The target is cytochrome b-c1 complex subunit 6 from Ancylostomatidae.

Target sequence: MPGDDEPLEEGVDQVKQWRERCAEQFTDLKARLDECNDRVNSRKETTETCVEELWDYVEQLDKCAIRKAFLSLK

Starting antibody Fv: VH: QVQLQQPGAELVKPGASVKLSCKASGYISLITTDNWVKQRPGQGLEWIGNIIAEFDIINYNEKFKRKATLTVDTSSSTAYMQLSSLTSDDSAVYYCVRAAIVLSGLTYWGQGTLVTVSA VL: DIVMTQAAPSVSVTPGESVSISCRSSKSLLGSNGYRYLYWFLQRPGQSPQLLIYRASNRASGVPDRFSGSGSGTAFTLRISRVEAEDVGVYYCLQDNILTGTFGAGTKLELK

Co-folded model of the target and the binder:
């Protein structure tokens, strides 16, 4: 992946840095979350939640970040 | 390893407000939730609400929506809960809880703050 | 709103034997990702709650393998084998889907 070969910033959390890079793989999930949040936040009262969109995004993002962090320890 | 530090006790008068703090030491690099839980003496646990600071998302149990206000100061790693218009029903131990979303086995509890509302 | 029901307020067990604690939800806790958003906690006397089981069946770090969780959409069970004195306390189930949380009323485990 582009960006995977770039050095990490020293002294900064490696998993967090990998998470930022992983986000480029999940722009569709981010867009679905953003659309849901925009819809819910534009209303004074609603029973709709963005549970599924948030869970889907966070799960993929952190799983990707953890995997890349472990692989970088070679 | 994360440790959550809470004041042991707060004594407050009816009608007043109190702001409870929860300071984290240690760090979880995964995305987390900061939660608050109420337990009245001899009673069960009640979830009050949470904050997901990474996304600026705040959720409340409807029962507490007009009672509690949750905030987080990320620069000091401190979560806060303000309780307003205190009554004797608000006398309880209040726990803060930090949990990782993906690895939800990583869940840490504070020792609790005993809030006593008395005239 | 999801209601969590622990029908038994207490259970009694002879040390060394097994016990099961039940929890039901008013709505399915199974997410589209296959996860079940159900957690079990133990609160020993005078202590903060301790996570035992996350996502219905996964033991938290440091929890002995004599604790196991099972269930599906709306019915969940915590099983404790070879019960020891240190297992005494109140067991709570929790629904937690990140945006909402609801505890059951708790089930107290007592030794005979």
């Amino acid at each position: 992946m582009p960006g995977d070969d770039e050095p990490l910033e020293e002294g900064v959390d490696q998993v967090k840095q990998w998470r930022e890079r992983c986000a480029e793989q999940f722009t569709d999930l981010k867009a679905r979350l953003d659309e849901c949040n925009d819809r819910v936040n534009s209303r004074k009262e609603t029973t709709e939640t963005c549970v599924e969109e948030l869970w889907d995004y966070v799960e993929q993002l952190d799983k990707c970040a953890i995997r890349k962090a472990f692989l970088s320890l070679k | 390893q994360v440790q959550l530090q809470q004041p042991g006790a707060e004594l407050v008068k009816p009608g007043a407000s109190v702001k409870l703090s929860c300071k984290a030491s240690g760090y979880i690099s995964l995305i987390t939730t900061d939660n608050w839980v109420k337990q009245r003496p001899g009673q069960g646990l009640e979830w009050i609400g949470n904050i997901i600071a990474e996304f600026d998302i705040i959720n409340y149990n409807e029962k507490f929506k007009r009672k509690a206000t949750l905030t987080v100061d990320t620069s000091s790693s401190t979560a806060y809960m303000q309780l307003s218009s205190l009554t004797s029903d608000d006398s309880a131990v209040y726990y803060c809880v930090r949990a990782a979303i993906v690895l939800s086995g990583l869940t840490y509890w504070g020792q609790g703050t005993l809030v006593t509302v008395s005239a | 709103d999801i209601v969590m029901t622990q029908a038994a307020p207490s259970v009694s067990v002879t040390p060394g034997e097994s016990v099961s604690i039940s929890c039901r939800s008013s709505k399915s806790l199974l997410g589209s990702n296959g996860y079940r958003y159900l957690y079990w906690f133990l609160q020993r006397p005078g202590q903060s709650p301790q996570l035992l089981i996350y996502r219905a069946s996964n033991r938290a770090s440091g929890v002995p393998d004599r604790f196991s969780g099972s269930g599906s959409g709306t019915a969940f069970t915590l099983r404790i084998s070879r019960v020891e004195a240190e297992d005494v306390g109140v067991y709570y189930c929790l629904q937690d889907n990140i945006l909402t949380g609801t505890f059951g009323a708790g089930t107290k485990l007592e030794l005979k």

Every structure and every effect on binding described here is a computational prediction, not a measurement.

The H:I52M/L:N97V mutant is predicted to engage the target less strongly than the starting design. (H: and L: mark the antibody's heavy and light chains, each numbered sequentially, and unprefixed residues belong to the target.) Originally H:I52 in CDR-H2 only grazes L54, while L:N97 in CDR-L3 rests against V51. Both replacements are nonpolar and look reasonable for these neighbors, but the mutant has no reliable placement on the target, so the cause is unclear.

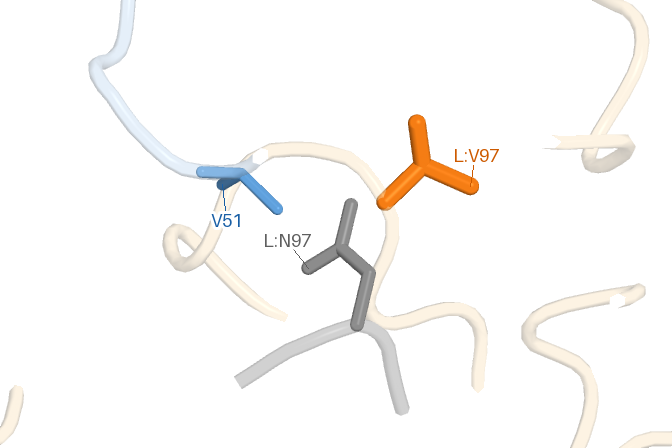
L:N97V beside V51, with the old side chain gray, the new one orange and target residues blue, as in all the close-ups. Dashes in these pictures mark polar contacts in a single prediction; a bond that most other predictions lack is treated as absent in the text.

As far as predicted binding goes, H:I31H/L:S32R is detrimental. In CDR-H1, the histidine keeps the isoleucine's packing on R19, V58 and D62 and its backbone hydrogen bond to D62, and adds another bond to D62. In CDR-L1, arginine turns the serine's hydrogen bond to E52 into a salt bridge. The contacts alone don't explain the loss, though the new polar bonds may not repay the cost of shedding water.

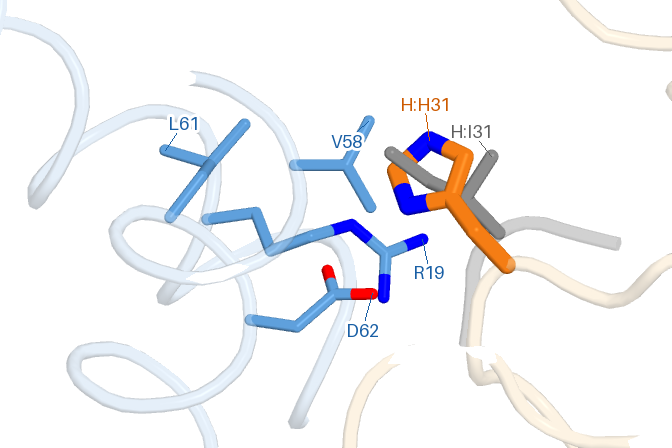
H:I31H with R19, V58, L61 and D62.

When H:L30V/H:I31R/L:S32T/L:L99R is modeled, the complex is destabilized, and no dependable binding mode emerges. H:L30 normally lies against D62 and I66, and L:S32 bonds to E52. I suspect the arginines, which bring charge to where H:I31 covers V58 and L:L99 covers V51, but the four mutations can't be separated.

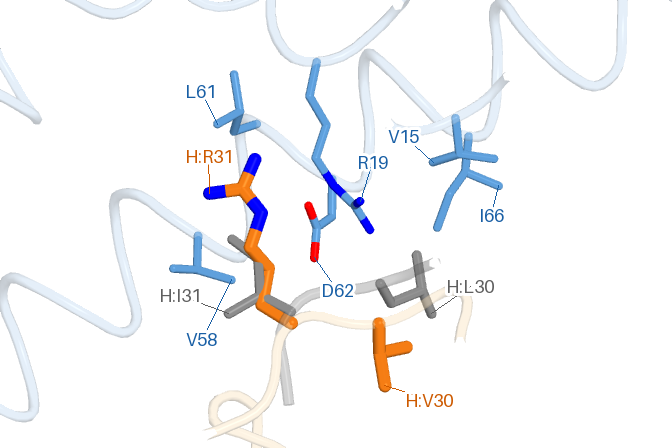
H:I31R and H:L30V with V15, R19, V58, L61, D62 and I66.

The H:Y27G/H:L30S mutant should bind about as well as the starting design. Glycine gives up the tyrosine's packing and hydrogen bond with D13, while serine trades the leucine's packing on D62 and I66 for a hydrogen bond to D62. Either these large CDR-H1 side chains contribute little, or the new bond compensates.

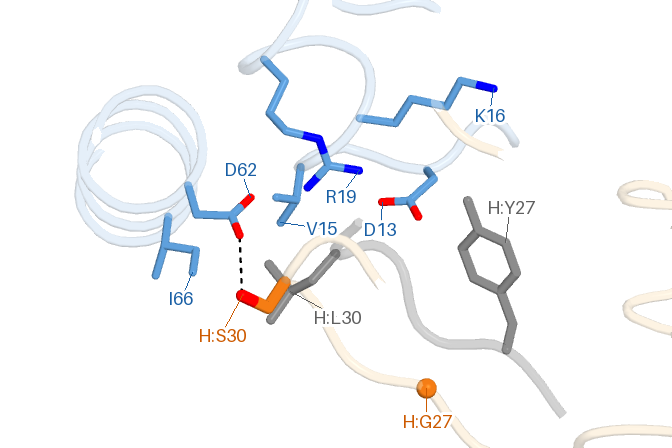
H:L30S and H:Y27G with D13, V15, K16, R19, D62 and I66.

H:I31P/L:L99P disfavors binding in the prediction. H:P31 still touches R19, V58 and D62, but proline has no amide hydrogen, and the backbone bond to D62 disappears. L:P99 moves from V51 to V40 and T49. The whole antibody shifts, with H:I101 and L:I98 leaving W55 for L54, so the lost bond may be only part of the cost.

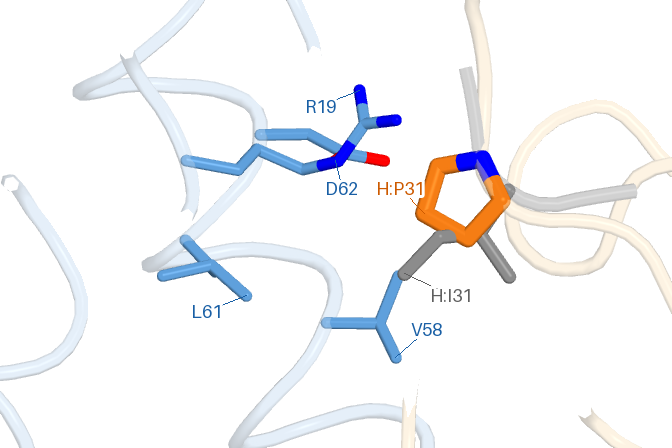
H:I31P with R19, V58, L61 and D62.

Swap in H:L30Y/L:Y35R/L:Y37G/L:N97R and predicted binding stays about level. H:Y30 covers D62 and I66 as leucine did. L:R35 retains the tyrosine's contact with W55 and forms salt bridges to E52, D56 and E59, and L:R97 leaves V51 to pair with E52. Meanwhile, both position L:37 and L:I98 lose touch with W55. The charge pairing on this acidic helix may simply offset the lost packing.

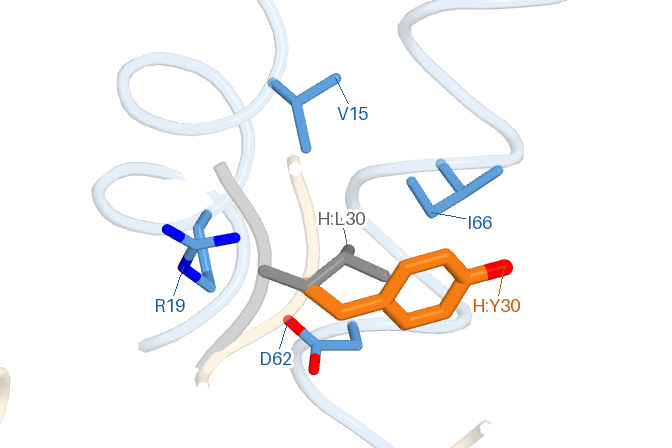
H:L30Y with V15, R19, D62 and I66.

The H:S29V/L:Y37Q mutant is predicted to engage the target more strongly than the starting design, and becomes the best design so far. H:S29 sat against V15 with a backbone bond to R19, whereas the valine packs on A65. The glutamine drops the tyrosine's contact with W55. Around them, H:V102 picks up W55, H:I31 reaches L61, and H:Y27 moves from D13 to V15. Better nonpolar packing by the heavy chain could explain the gain, though neither mutation is tested alone.

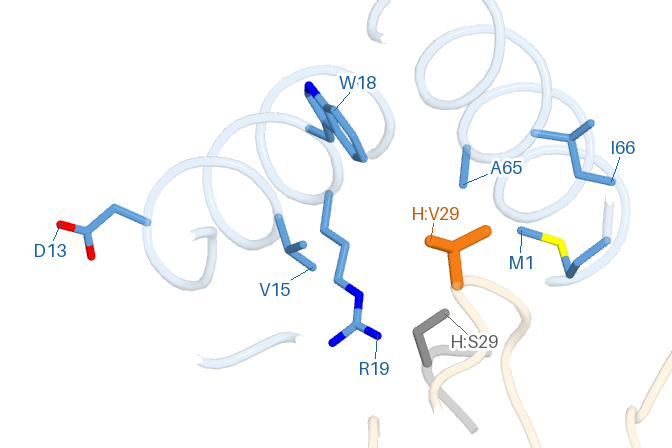
H:S29V with M1, D13, V15, W18, R19, A65 and I66.

For predicted binding, H:V102K/L:S32A/L:N97K/L:L99P is severely detrimental, leaving no trustworthy model of the complex. Lysine replaces a CDR-H3 valine that fits against W55, V58 and E59, and alanine removes the hydroxyl that bonds to E52. The other two mutations put a charge and a proline beside V51. Several footholds are probably disturbed at once.

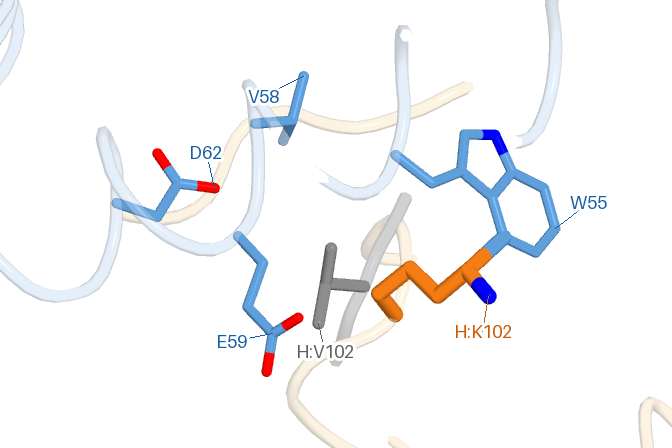
H:V102K with W55, V58, E59 and D62.

Modeling H:Y27I/H:F55V leaves the stability of the complex essentially unchanged from the best design so far. Isoleucine takes over the tyrosine's contact with V15. In CDR-H2, the phenylalanine spanned L54, Y57, V58 and L61, and valine reaches only the first two. A full aromatic ring seems unnecessary on this hydrophobic patch.

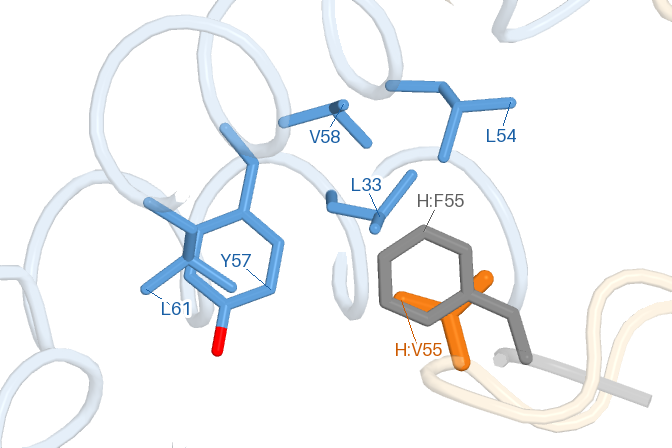
H:F55V with L33, L54, Y57, V58 and L61.

H:V29F/H:L30F/L:R55N/L:L99F should bind about as tightly as the best design so far. H:F29 exchanges A65 for V15, I66 and F70 and restores the backbone bond to R19, while H:F30 stays on D62 and I66. L:F99 extends from V51 to C50 and L54, and position L:55 has no lasting contact before or after. The rings fit, but touching more of the target brings no evident benefit.

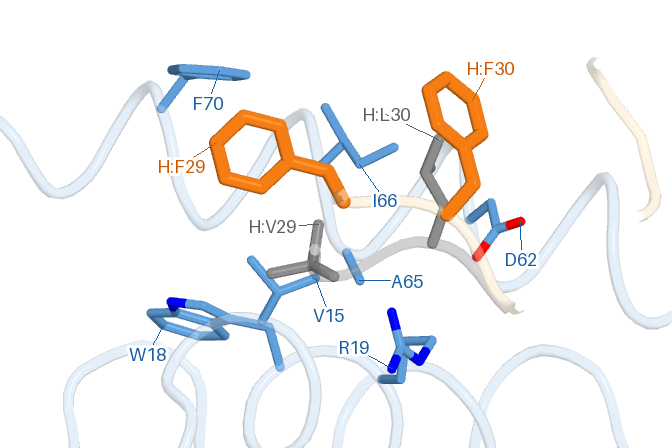
H:V29F and H:L30F with V15, W18, R19, D62, A65, I66 and F70.

H:E54K/L:L99W is predicted to disfavor binding strongly. H:E54 in CDR-H2 forms a salt bridge with R19, which the lysine loses without finding another partner. The tryptophan spreads beyond V51 to T49, C50 and L54. Since phenylalanine was tolerated there, I suspect the charge reversal next to an arginine, though the indole could also be too large.

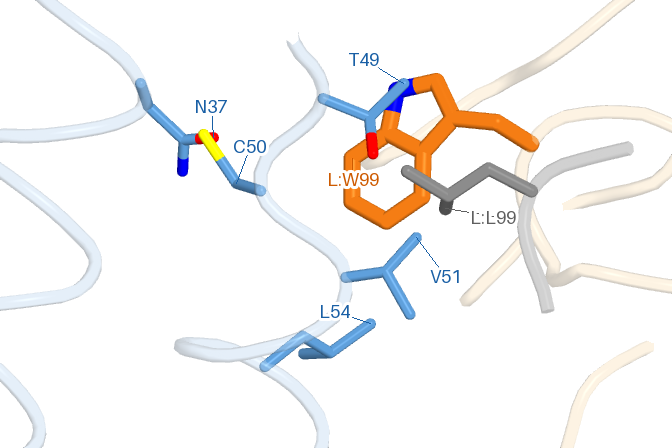
L:L99W with N37, T49, C50, V51 and L54.

With H:I31F/L:I98V swapped in, the antibody is expected to bind much like the best design so far. Phenylalanine preserves the packing on V58 and L61 and the backbone bond to D62, and also reaches R19. L:V98 settles on V51, where isoleucine only brushed V51, L54 and W55. Both sites apparently accept a different hydrophobic shape.

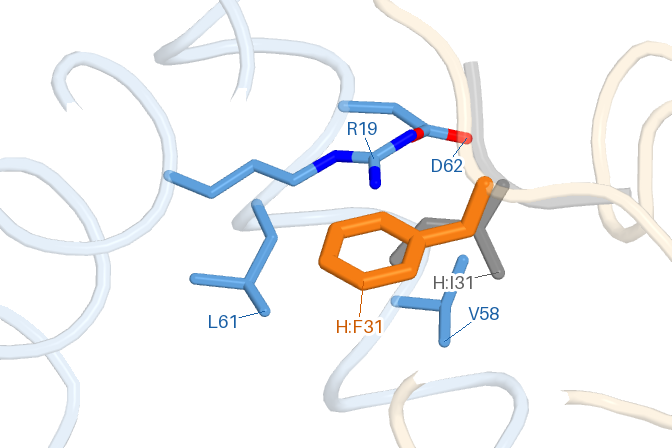
H:I31F with R19, V58, L61 and D62.

The H:Y27F/H:V102L mutant engages the target about as strongly as the best design so far, according to the prediction. H:F27 still meets V15, which needs no hydroxyl. H:L102 keeps the valine's contacts with W55, V58 and E59 and adds D62. These conservative changes leave the chemistry largely as it was.

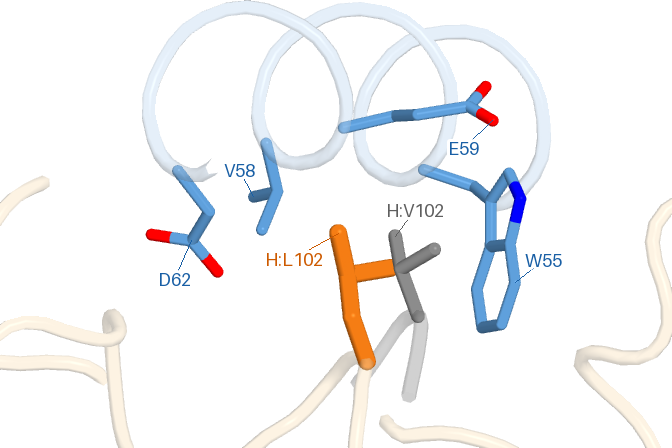
H:V102L with W55, V58, E59 and D62.

In terms of predicted binding, H:L30K/H:F55L/H:V102T/L:N97L is beneficial, and this mutant is now the best design so far. H:K30 lets go of I66 but stays against D62, where its charge suits the acidic surface even without a salt bridge. H:T102 keeps the valine's branched shape and its contacts, now with a hydroxyl that may suit the neighborhood of E59. H:L55 only skims L54 and V58, and L:L97 loses the asparagine's faint contact with V51. Elsewhere, H:Y27 returns to D13 and H:E54 gains K16. A better polar match is plausible, but no single mutation can take the credit.

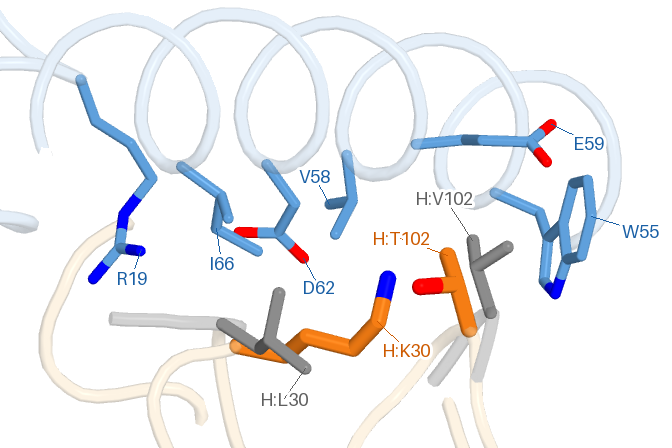
H:V102T and H:L30K with R19, W55, V58, E59, D62 and I66.

The modeled complex is destabilized by L:S32H/L:G101E relative to the best design so far. Histidine keeps both of the serine's hydrogen bonds to E52, packs against it and adds a bond to D56. L:E101, like the glycine, makes no persistent contact, but L:K27 loses its bond to the T47 backbone. Replacing a flexible glycine with a charged residue may disturb CDR-L3 and its surroundings.

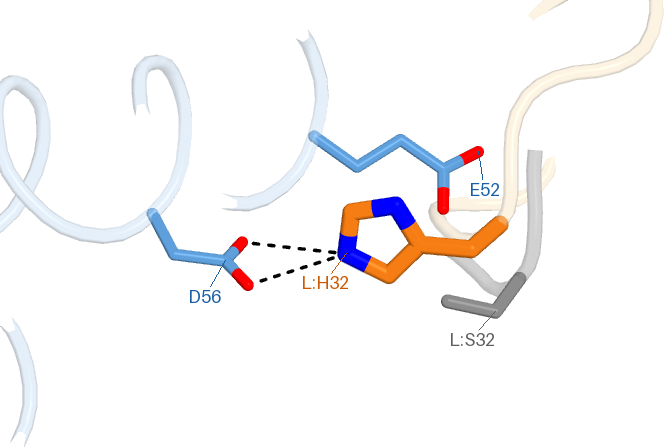
L:S32H with E52 and D56.

H:L103D/L:S32H should bind more tightly than the best design so far, and both mutations are kept. The histidine makes the same contacts with E52 and D56 as in the previous mutant, and H:K30 regains I66. Position H:103 in CDR-H3 stays off the target as either leucine or aspartate, so any effect it has is presumably indirect. The two histidine mutants point to L:G101E as the earlier liability, without establishing that the histidine helps on its own.

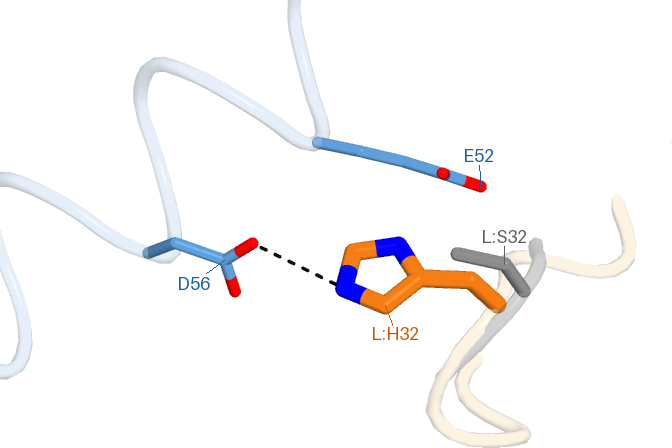
L:S32H with E52 and D56.

H:L55Q/H:I101D heavily disfavors predicted binding, and the antibody no longer docks convincingly. H:I101 in CDR-H3 lies on W55 and V58 and makes a backbone hydrogen bond to W55. Aspartate would put a negative charge on that nonpolar patch, on a helix that is already acidic. This seems the likelier cause, though glutamine also makes the light contact with L54 and V58 more polar.

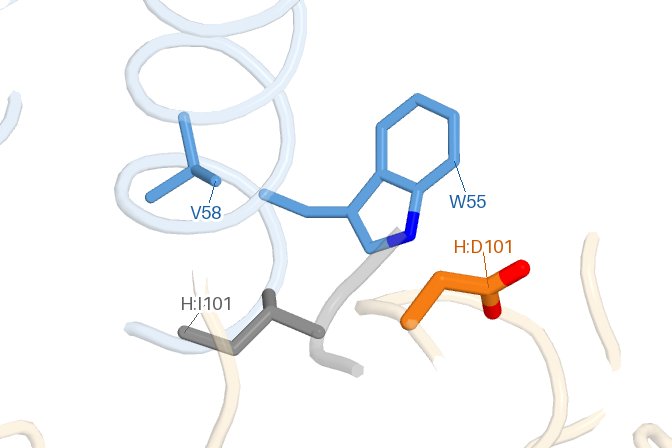
H:I101D with W55 and V58, the mutant laid onto the earlier design's pose.

The best design overall carries H:S29V/H:L30K/H:F55L/H:V102T/H:L103D/L:S32H/L:Y37Q/L:N97L. It is predicted to bind far better than the starting design, with a confidently modeled interface.

Final antibody Fv: VH: QVQLQQPGAELVKPGASVKLSCKASGYIVKITTDNWVKQRPGQGLEWIGNIIAELDIINYNEKFKRKATLTVDTSSSTAYMQLSSLTSDDSAVYYCVRAAITDSGLTYWGQGTLVTVSA VL: DIVMTQAAPSVSVTPGESVSISCRSSKSLLGHNGYRQLYWFLQRPGQSPQLLIYRASNRASGVPDRFSGSGSGTAFTLRISRVEAEDVGVYYCLQDLILTGTFGAGTKLELK

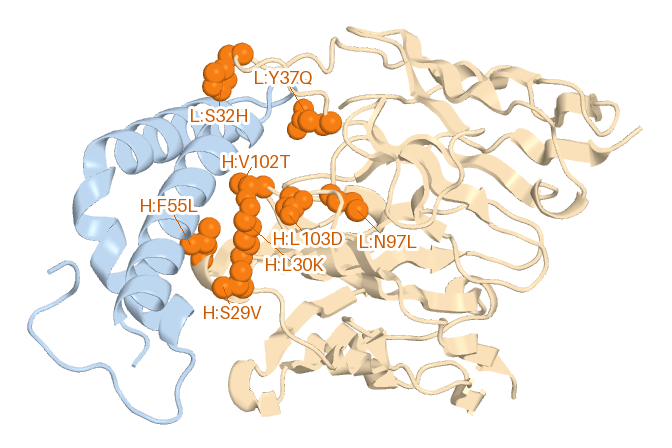
The whole final complex, with the target pale blue, the antibody pale orange and the side chains that differ from the start as orange spheres.

Against this target, the predictions favor covering the nonpolar helix face formed by V51, L54, W55 and V58, with polar partners around its edges. That means isoleucine at H:101, a hydrophobic residue at H:31 whose backbone can bond to D62, and an uncharged residue such as threonine at H:102. L:I98 and L:L99 cover the V51 end, joined by L:Q37, while H:V29 meets V15 and I66. At the edges, the predictions favor an acid at H:54 for R19 and a hydrogen-bond donor at L:32 for E52, with histidine also reaching D56. H:Y27 bonds to D13 and H:K30 lies against D62, but both positions accept varied side chains, and H:55 can be a smaller hydrophobic residue.

The changes to avoid, each seen only alongside other mutations, are charges on the nonpolar face at H:31, H:101, H:102 or L:99, proline at H:31 or L:99, lysine at H:54 and glutamate at L:101. Extra salt bridges and larger rings are no guarantee of better predicted binding.